# Mutations in a minibinder against cytochrome b5

Target, cytochrome b5: MSGEKKIITLAELQEHDTAKSLWIAINNHVYDITKFLDEHPGGEEVLLDQAGQRATEAFEDVGHSNEARELMKDYHIGELAKDDHEGGYEPQTSSCKLS

Starting binder, 90 residues: SNNNAGLTKAERIREALKEVIENAERPKRKPGAAMLFLELMMLIHALKEGEMSPEIAALADEVADKLERFFPRASRLMKEVVRERLRRAQ

Computed backbone of the complex, before any changes:
């Protein structure tokens, strides 16, 4: 059926921070990498420290390859809600405080 | 023949391995280390299926050596995958 478009809030993302259910957001897309841990044991502790978080800056700082980005698509489950997108900026109404 | 195919899978793997080598030499805060581990595991997965060349094998071995103290199990796995792939390529 329809329903393949999923909007995920930051609060929902943060609930998936265990080895049983591990989500991470990169470039405002959410990935369920729980199955990835099942396939590749041996470092899950370091990923669990970042579980349920928005990690775009850290991800891009590593300089991920096109091959890695293609593989990540297999784990994509949705997008962050627009109010929770990484950009880190307050709404433009915050600039009114500057005047 | 297009921009997506402008790099073969082997070329993408080679470049990704080089980038990990460079990133492993830089200090990482916890989020960066986690993302480096994620990239490492993605590359191990890709190495299982991609073409294996002496250049890719050497780069993968260097990645494994540089990351061994941080991710010893992943580093061992990478070397085992490369060894198995080279065995099949003979």
């Amino acid at each position: 059926m329809s329903g393949e478009k999923k909007i995920i809030t930051l609060a929902e993302l943060q609930e998936h921070d265990t080895a049983k259910s591990l989500w991470i957001a990169i470039n405002n897309h959410v990935y369920d990498i729980t199955k990835f841990l099942d396939e590749h044991p041996g470092g899950e502790e370091v990923l669990l420290d970042q579980a349920g978080q928005r990690a775009t800056e850290a991800f891009e700082d590593v300089g991920h390859s096109n091959e890695a980005r293609e593989l990540m698509k297999d784990y994509h489950i949705g997008e962050l809600a627009k109010d929770d997108h990484e950009g880190g900026y307050e709404p433009q109404t915050s600039s009114c405080k500057l005047s | 023949s297009n921009n997506n195919a402008g790099l073969t899978k082997a070329e993408r793997i080679r470049e990704a391995l080089k980038e990990v080598i460079e990133n492993a030499e830089r200090p990482k805060r916890k989020p960066g280390a986690a993302m480096l581990f994620l990239e490492l595991m993605m590359l191990i997965h890709a190495l299982k299926e991609g073409e294996m060349s002496p250049e890719i094998a050497a780069l993968a071995d260097e990645v494994a050596d540089k990351l061994e103290r941080f991710f010893p199990r992943a580093s061992r796995l990478m070397k085992e995958v490369v060894r198995e792939r080279l065995r099949r390529a003979q």

The site combined nonpolar target residues, including Ile24, Phe36, Val46, Phe59, Leu71 and Met72, with polar ones such as His40, His64, Ser65 and Glu67. Helix 2 of the starting binder supplied most of the interface, through Met35, Phe37, Leu38, Met41, Met42 and the hydrogen-bonding Glu39. From helix 1, binder Lys9 and Arg12 formed salt bridges with target Glu67.

All structures and effects on binding here were computational predictions, and none was measured. Each variant was made from the best design at that point, the incumbent, and compared with it.

1. For the M35L/M41I variant, binding to the target probably deteriorated. In helix 2 of the starting design, Met35 lay among target Ile24, Ala55, Ala58, Phe59 and Val62, while Met41 met target Phe36 and His40. The variant could not be placed reliably, so its contacts were unknown. Branched side chains may have fitted less well than flexible methionine, but neither mutation could be blamed individually. The starting design remained the incumbent.

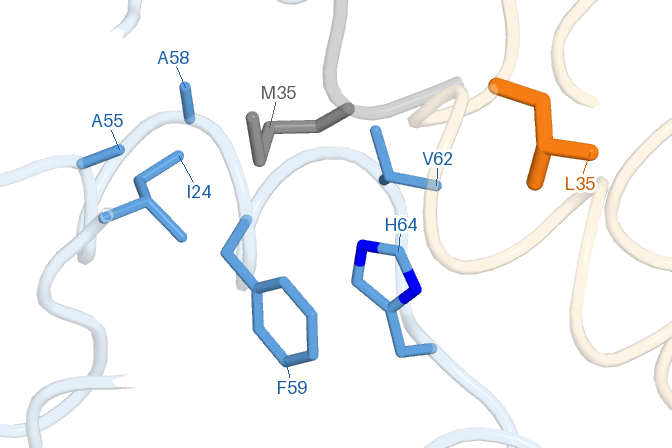
M35L, with the variant laid onto the earlier pose, showing the old side chain in gray, the new one in orange and target residues including Ile24, Phe59 and Val62 in blue. Only one of the repeated predictions is pictured each time, with dashes for its possible hydrogen bonds; only those that persist from model to model count as bonds in the text.

2. The P31A variant was predicted to bind far more tightly than the incumbent. Binder Pro31, in helix 2, had rested against target Gln50, whereas alanine only grazed Gln50 and Ala58. The binder shifted: its Lys9 and Arg12 reached target Leu71, and Lys9 paired with target Asp74, while Asn23 left target Val62 and Phe37 left target Gly42. Proline restricts the backbone and lacks an amide hydrogen, so alanine plausibly let the helix settle better. P31A was carried forward.

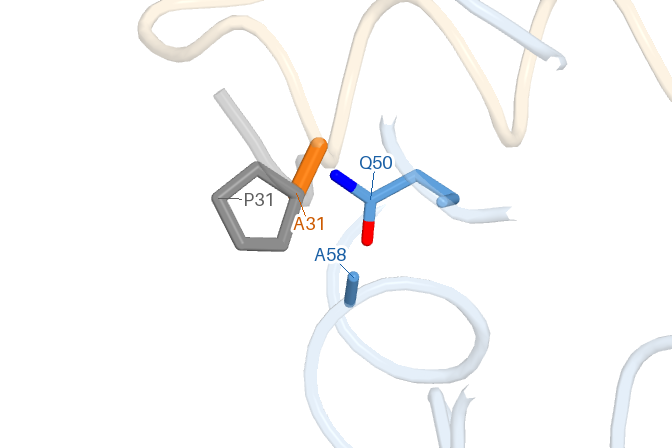
P31A beside target Gln50 and Ala58.

3. Against the target, the E25K/M35F variant performed worse than the incumbent in the prediction. Binder Glu25, in helix 1, had no lasting contact, while lysine hydrogen-bonded to the backbone of target Asp61. Phe35 kept the same neighbors as methionine. Binder Leu38 gained target Phe36, but Lys9 and Ile13 lost target Leu71, suggesting that the bulkier ring altered how helix 1 sat. Neither mutation was retained.

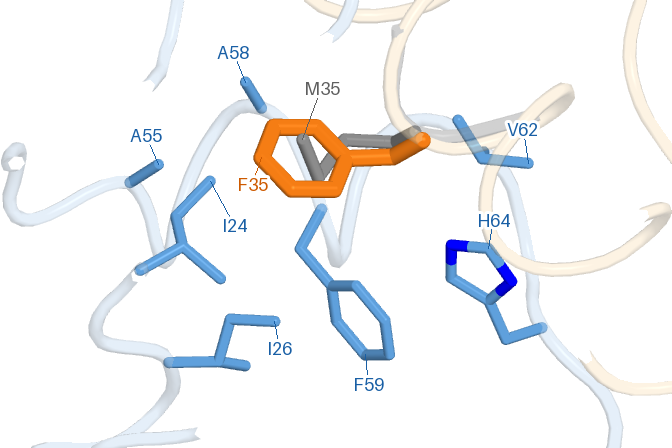
M35F among target Ile24, Ala55, Ala58 and Phe59.

4. With R12D and A34T, affinity for the target was expected to decrease sharply. Binder Arg12, in helix 1, had lain against target Glu67, Glu70 and Leu71, and Ala34, in helix 2, against target Val46. No dependable placement emerged for the variant. Aspartate could have been repelled by the glutamates, and threonine, which is larger than alanine and less suited to helices, could have crowded Val46. Their effects were not separated, and both were dropped.

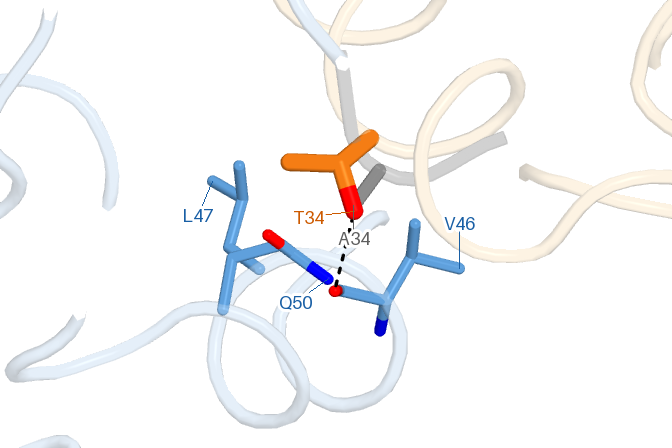
A34T near target Val46, Leu47 and Gln50.

5. For M35F alone, modelled binding deteriorated greatly. The ring kept methionine's target partners (Ile24, Gln50, Ala55, Ala58 and Phe59) and added Ile26. Binder Asn23 gained a hydrogen bond to the backbone of target Val62, and Leu38 reached target Phe36, yet Lys9 and Ile13 again lost target Leu71. In this incumbent, fitting the ring apparently came at a cost elsewhere. The milder loss in variant 3 suggested that E25K had partly compensated. The incumbent stayed.

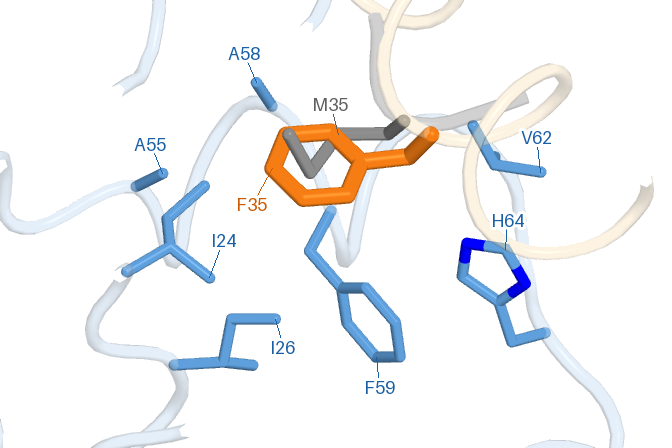
M35F with target Ile24, Ile26, Ala58 and Phe59.

6. The M42L variant was expected to bind about as well as the incumbent. At this helix 2 position, leucine preserved methionine's contacts with target Phe36, Ala68, Leu71 and Met72 and added Tyr75, while binder Ala46 reached target Leu71. The patch seemed to accept either of these similarly sized nonpolar side chains. The added contacts brought no clear benefit, and the variant was not adopted.

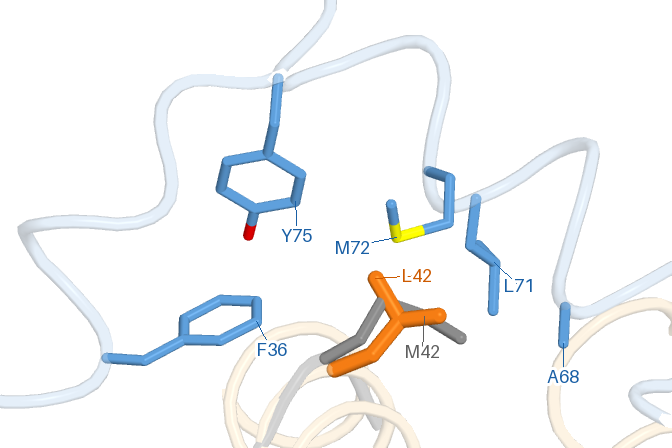
M42L against target Phe36, Leu71, Met72 and Tyr75.

7. Against the target, the V81Y variant was computed to perform better than the incumbent. Binder Val81, in helix 4, had made no consistent contact, but tyrosine reached target His40. The pose moved, giving binder Arg12 a salt bridge with target Glu67 and Asn23 a hydrogen bond to the backbone of target Gly63, while Lys9 left target Leu71 and Asp74. The gain may have come from the longer side chain, the repositioning or both. V81Y joined P31A in the incumbent.

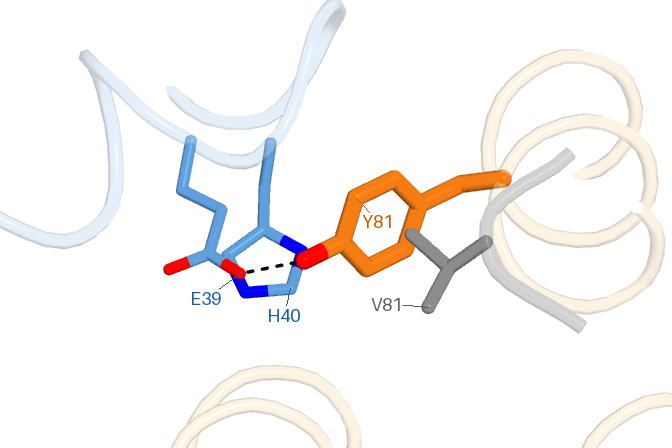
V81Y near target Glu39 and His40, with the old binder laid onto the new pose.

8. With P27V and E39L, predicted affinity decreased. In a binder loop, valine kept proline's contact with target Val62. In helix 2, binder Glu39 had hydrogen-bonded to target His64 and to both the side chain and backbone of Ser65, whereas leucine touched only target Ala68. Binder Arg29 also lost its salt bridge with target Glu57. The missing hydrogen bonds were the likeliest cause, although the pairing left that unproven. Both mutations were discarded.

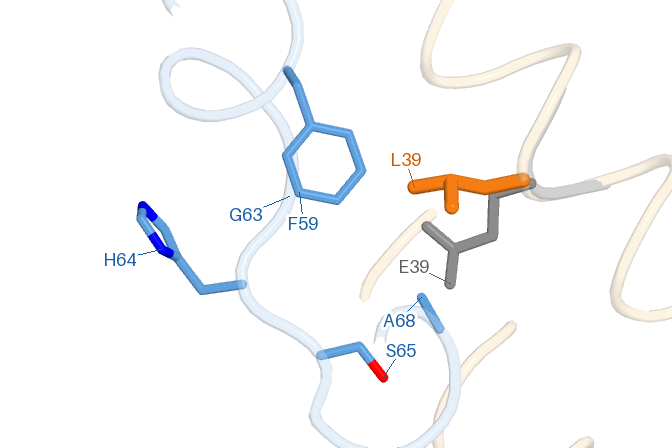
E39L facing target His64, Ser65 and Ala68.

9. For the F71Y variant, binding probably persisted unchanged. This binder loop residue stayed against target Val46 and, as tyrosine, also touched target Glu45 and hydrogen-bonded to Asp49. Binder Met41 gained target Leu47, while Ala34 lost target Val46. A hydrogen bond near solvent largely replaces bonds to water, which may be why the hydroxyl added little. Phe71 was kept.

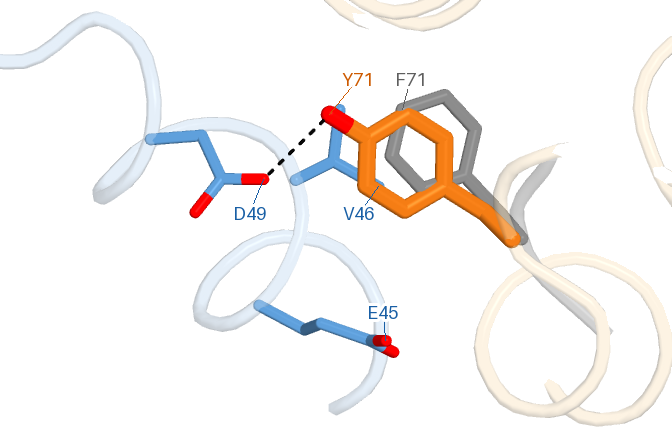
F71Y beside target Glu45, Val46 and Asp49.

10. The M42R variant was predicted to bind less tightly than the incumbent. Binder Met42 had contacted target Phe36, Leu71 and Met72. Arginine kept Phe36 and reached Tyr75 but gave up the other two. Since leucine had been tolerated here, the likely problem was placing a charged group in a nonpolar patch. The mutation was rejected.

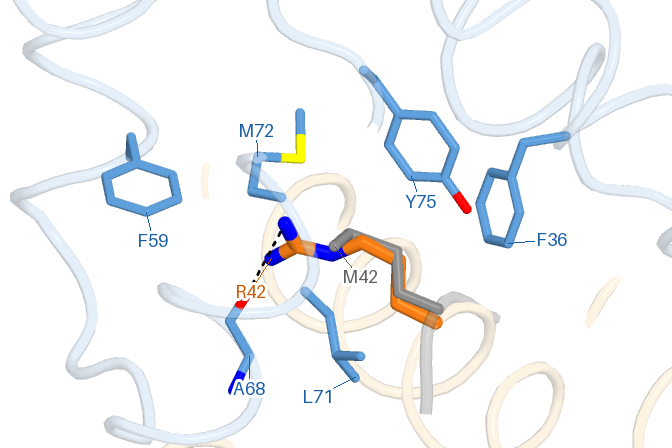
M42R among target Phe36, Leu71, Met72 and Tyr75.

11. The P27Q variant performed on par with the incumbent in the calculation. Proline in the binder loop had leaned on target Val62, which glutamine merely brushed, and the salt bridge from binder Arg29 to target Glu57 disappeared. Neither interaction therefore seemed to contribute much. Pro27 remained.

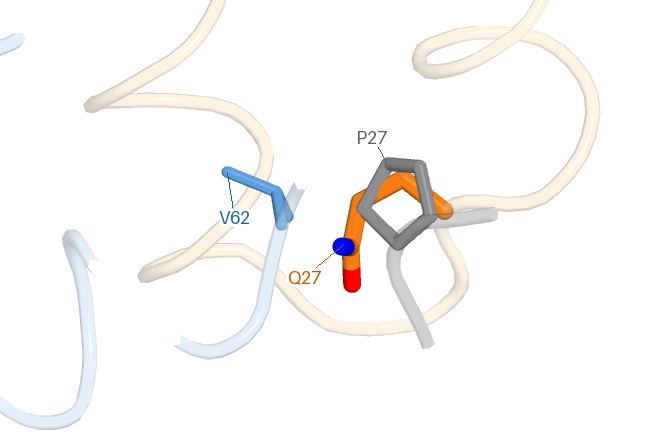
P27Q next to target Val62.

12. With E39K, affinity was expected to decrease. Binder Lys39 hydrogen-bonded to the backbones of target Phe59 and Gly63, replacing glutamate's bonds to His64 and Ser65. In helix 1, Glu19 lost target Ser65 and Asn23 lost its hydrogen bond to target Gly63. Lysine's side chain donates hydrogen bonds but cannot accept them as a carboxylate does, so its new partners were apparently a poor substitute. The binder kept Glu39.

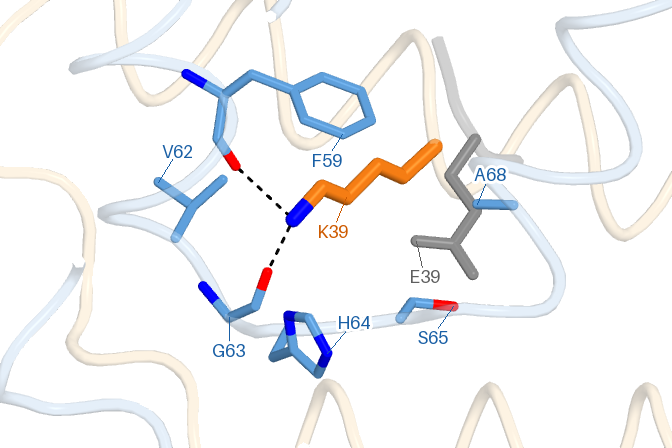
E39K with target Phe59, Gly63, His64 and Ser65.

13. For the Y81K variant, computed binding was essentially unchanged. Lysine still lay against target His40 and added a hydrogen bond to the backbone of the target's Glu39. Binder Ala16 gained target Glu67, while Arg29 lost target Glu57. Reach seemed to matter more than an aromatic ring at this helix 4 position. Tyr81 stayed.

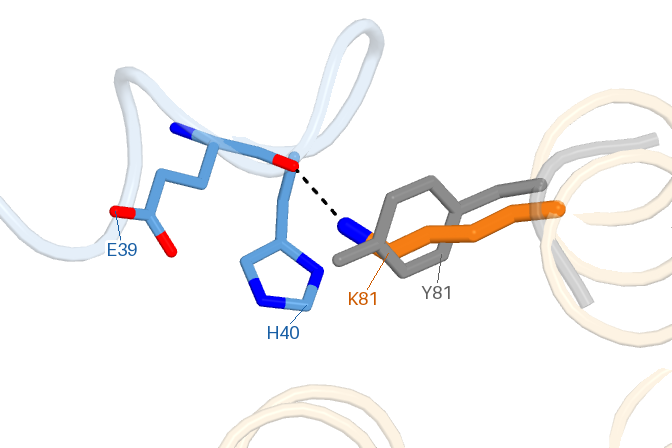
Y81K beside target Glu39 and His40.

14. The P27H variant was predicted to bind as well as the incumbent. Histidine maintained the loop's contact with target Val62 and hydrogen-bonded to target Asp61, while binder Arg29 again parted from target Glu57. Together with P27Q, this suggested a tolerant position where an extra polar contact earned little. The incumbent was unchanged.

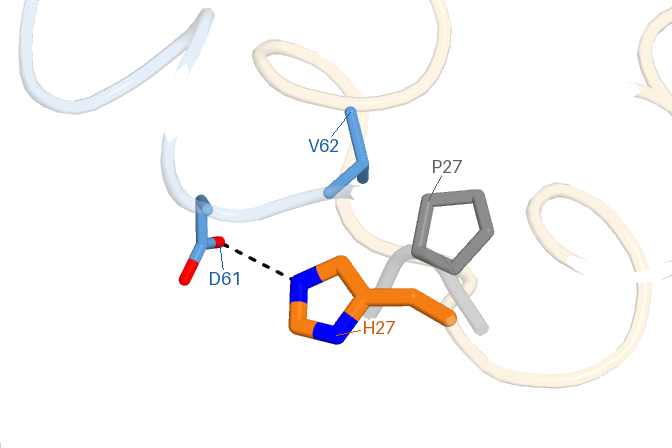
P27H near target Asp61 and Val62.

15. Against the target, the Y81M variant was modelled as performing on par with the incumbent. Methionine took over tyrosine's contact with target His40, and no other contacts changed. Tyrosine, lysine and methionine differ chemically but all extend farther than valine, which supported length as the useful property. Tyrosine was again retained.

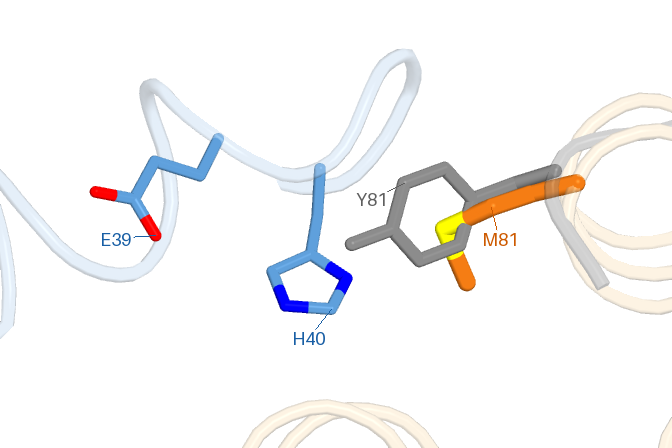
Y81M alongside target Glu39 and His40.

16. With the reversion A31P, predicted affinity fell steeply. Proline restored closer contact with target Gln50, while binder Glu19 lost target Ser65. These small contact changes did not explain so large an effect. The result mirrored variant 2, however, and pointed to proline's influence on the backbone of helix 2. Ala31 was kept.

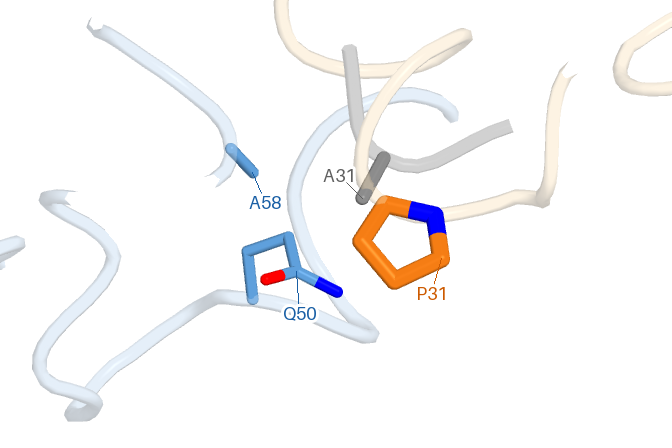
A31P beside target Gln50 and Ala58.

17. For the E19K/E39L variant, binding probably deteriorated severely. Binder Glu19, in helix 1, had touched target Ser65, but lysine found no stable partner. Leu39 met target Phe59 and could not form glutamate's hydrogen bonds to His64 and Ser65. The binder moved, breaking its Arg12 salt bridge with target Glu67 and its Asn23 contacts with target Gly63. Disturbing both sets of contacts around Ser65 may have compounded the damage, though neither mutation was tested alone. Both were dropped.

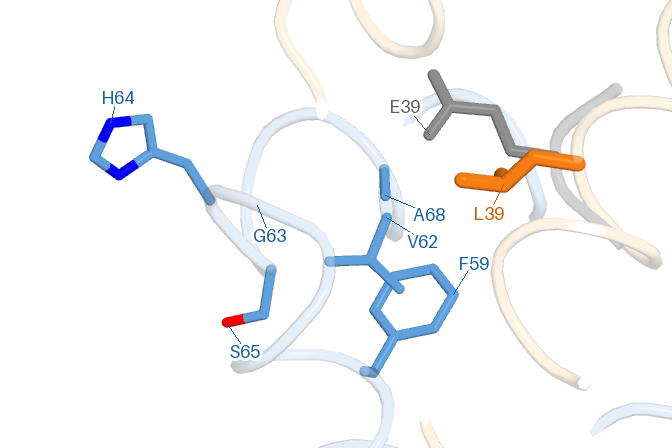
E39L near target Phe59, His64 and Ser65.

18. The M35F/M42L variant was expected to bind more tightly than the incumbent. Binder Phe35 kept target Gln50, Ala58 and Phe59 and added Ile24, Leu47 and Ala55. Leu42 kept target Phe36, Leu71 and Met72 and added Tyr75. Binder Leu38 exchanged target Leu47 for Met72, His45 lost a hydrogen bond to target Glu39, and Tyr81 left target His40. Fuller nonpolar packing plausibly outweighed the losses. Before V81Y, M35F alone had been strongly unfavorable and M42L neutral, so the ring may have been accommodated by Leu42, by the pose that came with Tyr81, or by both. The pair was carried forward.

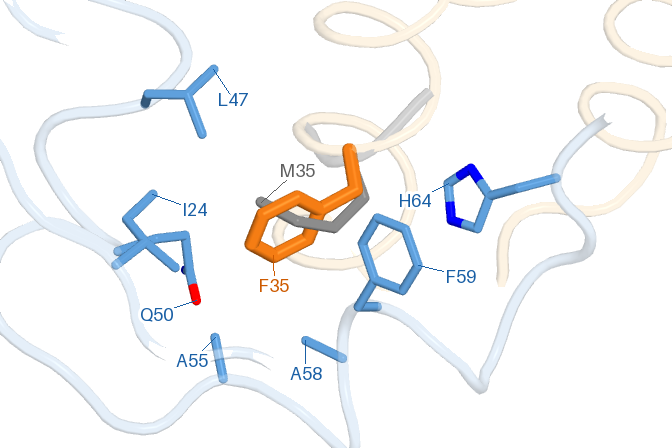
M35F among target Ile24, Leu47, Gln50, Ala55, Ala58 and Phe59.

The best design overall was variant 18, which carried P31A, M35F, M42L and V81Y. It was predicted to bind far better than the starting design, with a confidently modelled interface.

Final binder: SNNNAGLTKAERIREALKEVIENAERPKRKAGAAFLFLELMLLIHALKEGEMSPEIAALADEVADKLERFFPRASRLMKEYVRERLRRAQ

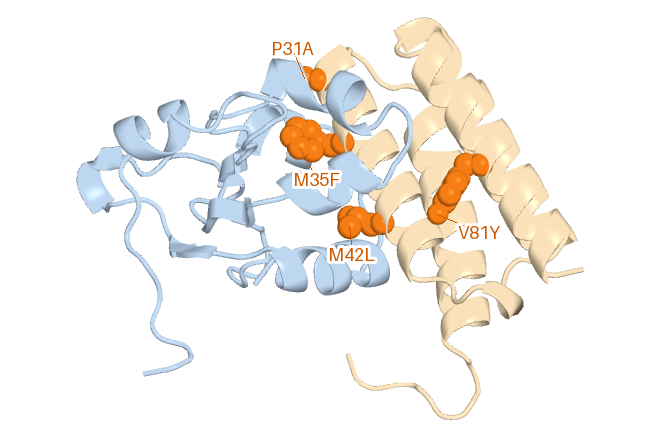
The final complex, with the target in pale blue, the binder in pale orange and the side chains that differ from the start as orange spheres.

The predictions favored a binder whose helix 2 filled the target's nonpolar surface: Phe35 toward target Ile24 and Phe59, with Leu38, Met41 and Leu42 around target Phe36. Binder position 42 accepted methionine or leucine, while phenylalanine at 35 was favored only in the design that also had Leu42 and Tyr81. Position 31 called for alanine over proline, and position 39 for glutamate, bonded to target His64 and Ser65. Outside that helix, the best design kept Arg12 against target Glu67, position 81 preferred a long side chain, and loop positions 27 and 71 tolerated the single mutations tried.

The predictions disfavored proline at binder position 31, arginine at 42 and every variant that replaced Glu39, as well as the pairs M35L/M41I and R12D/A34T. Added contacts alone were a poor guide, and a large side chain at 35 had to be judged together with the rest of the binder.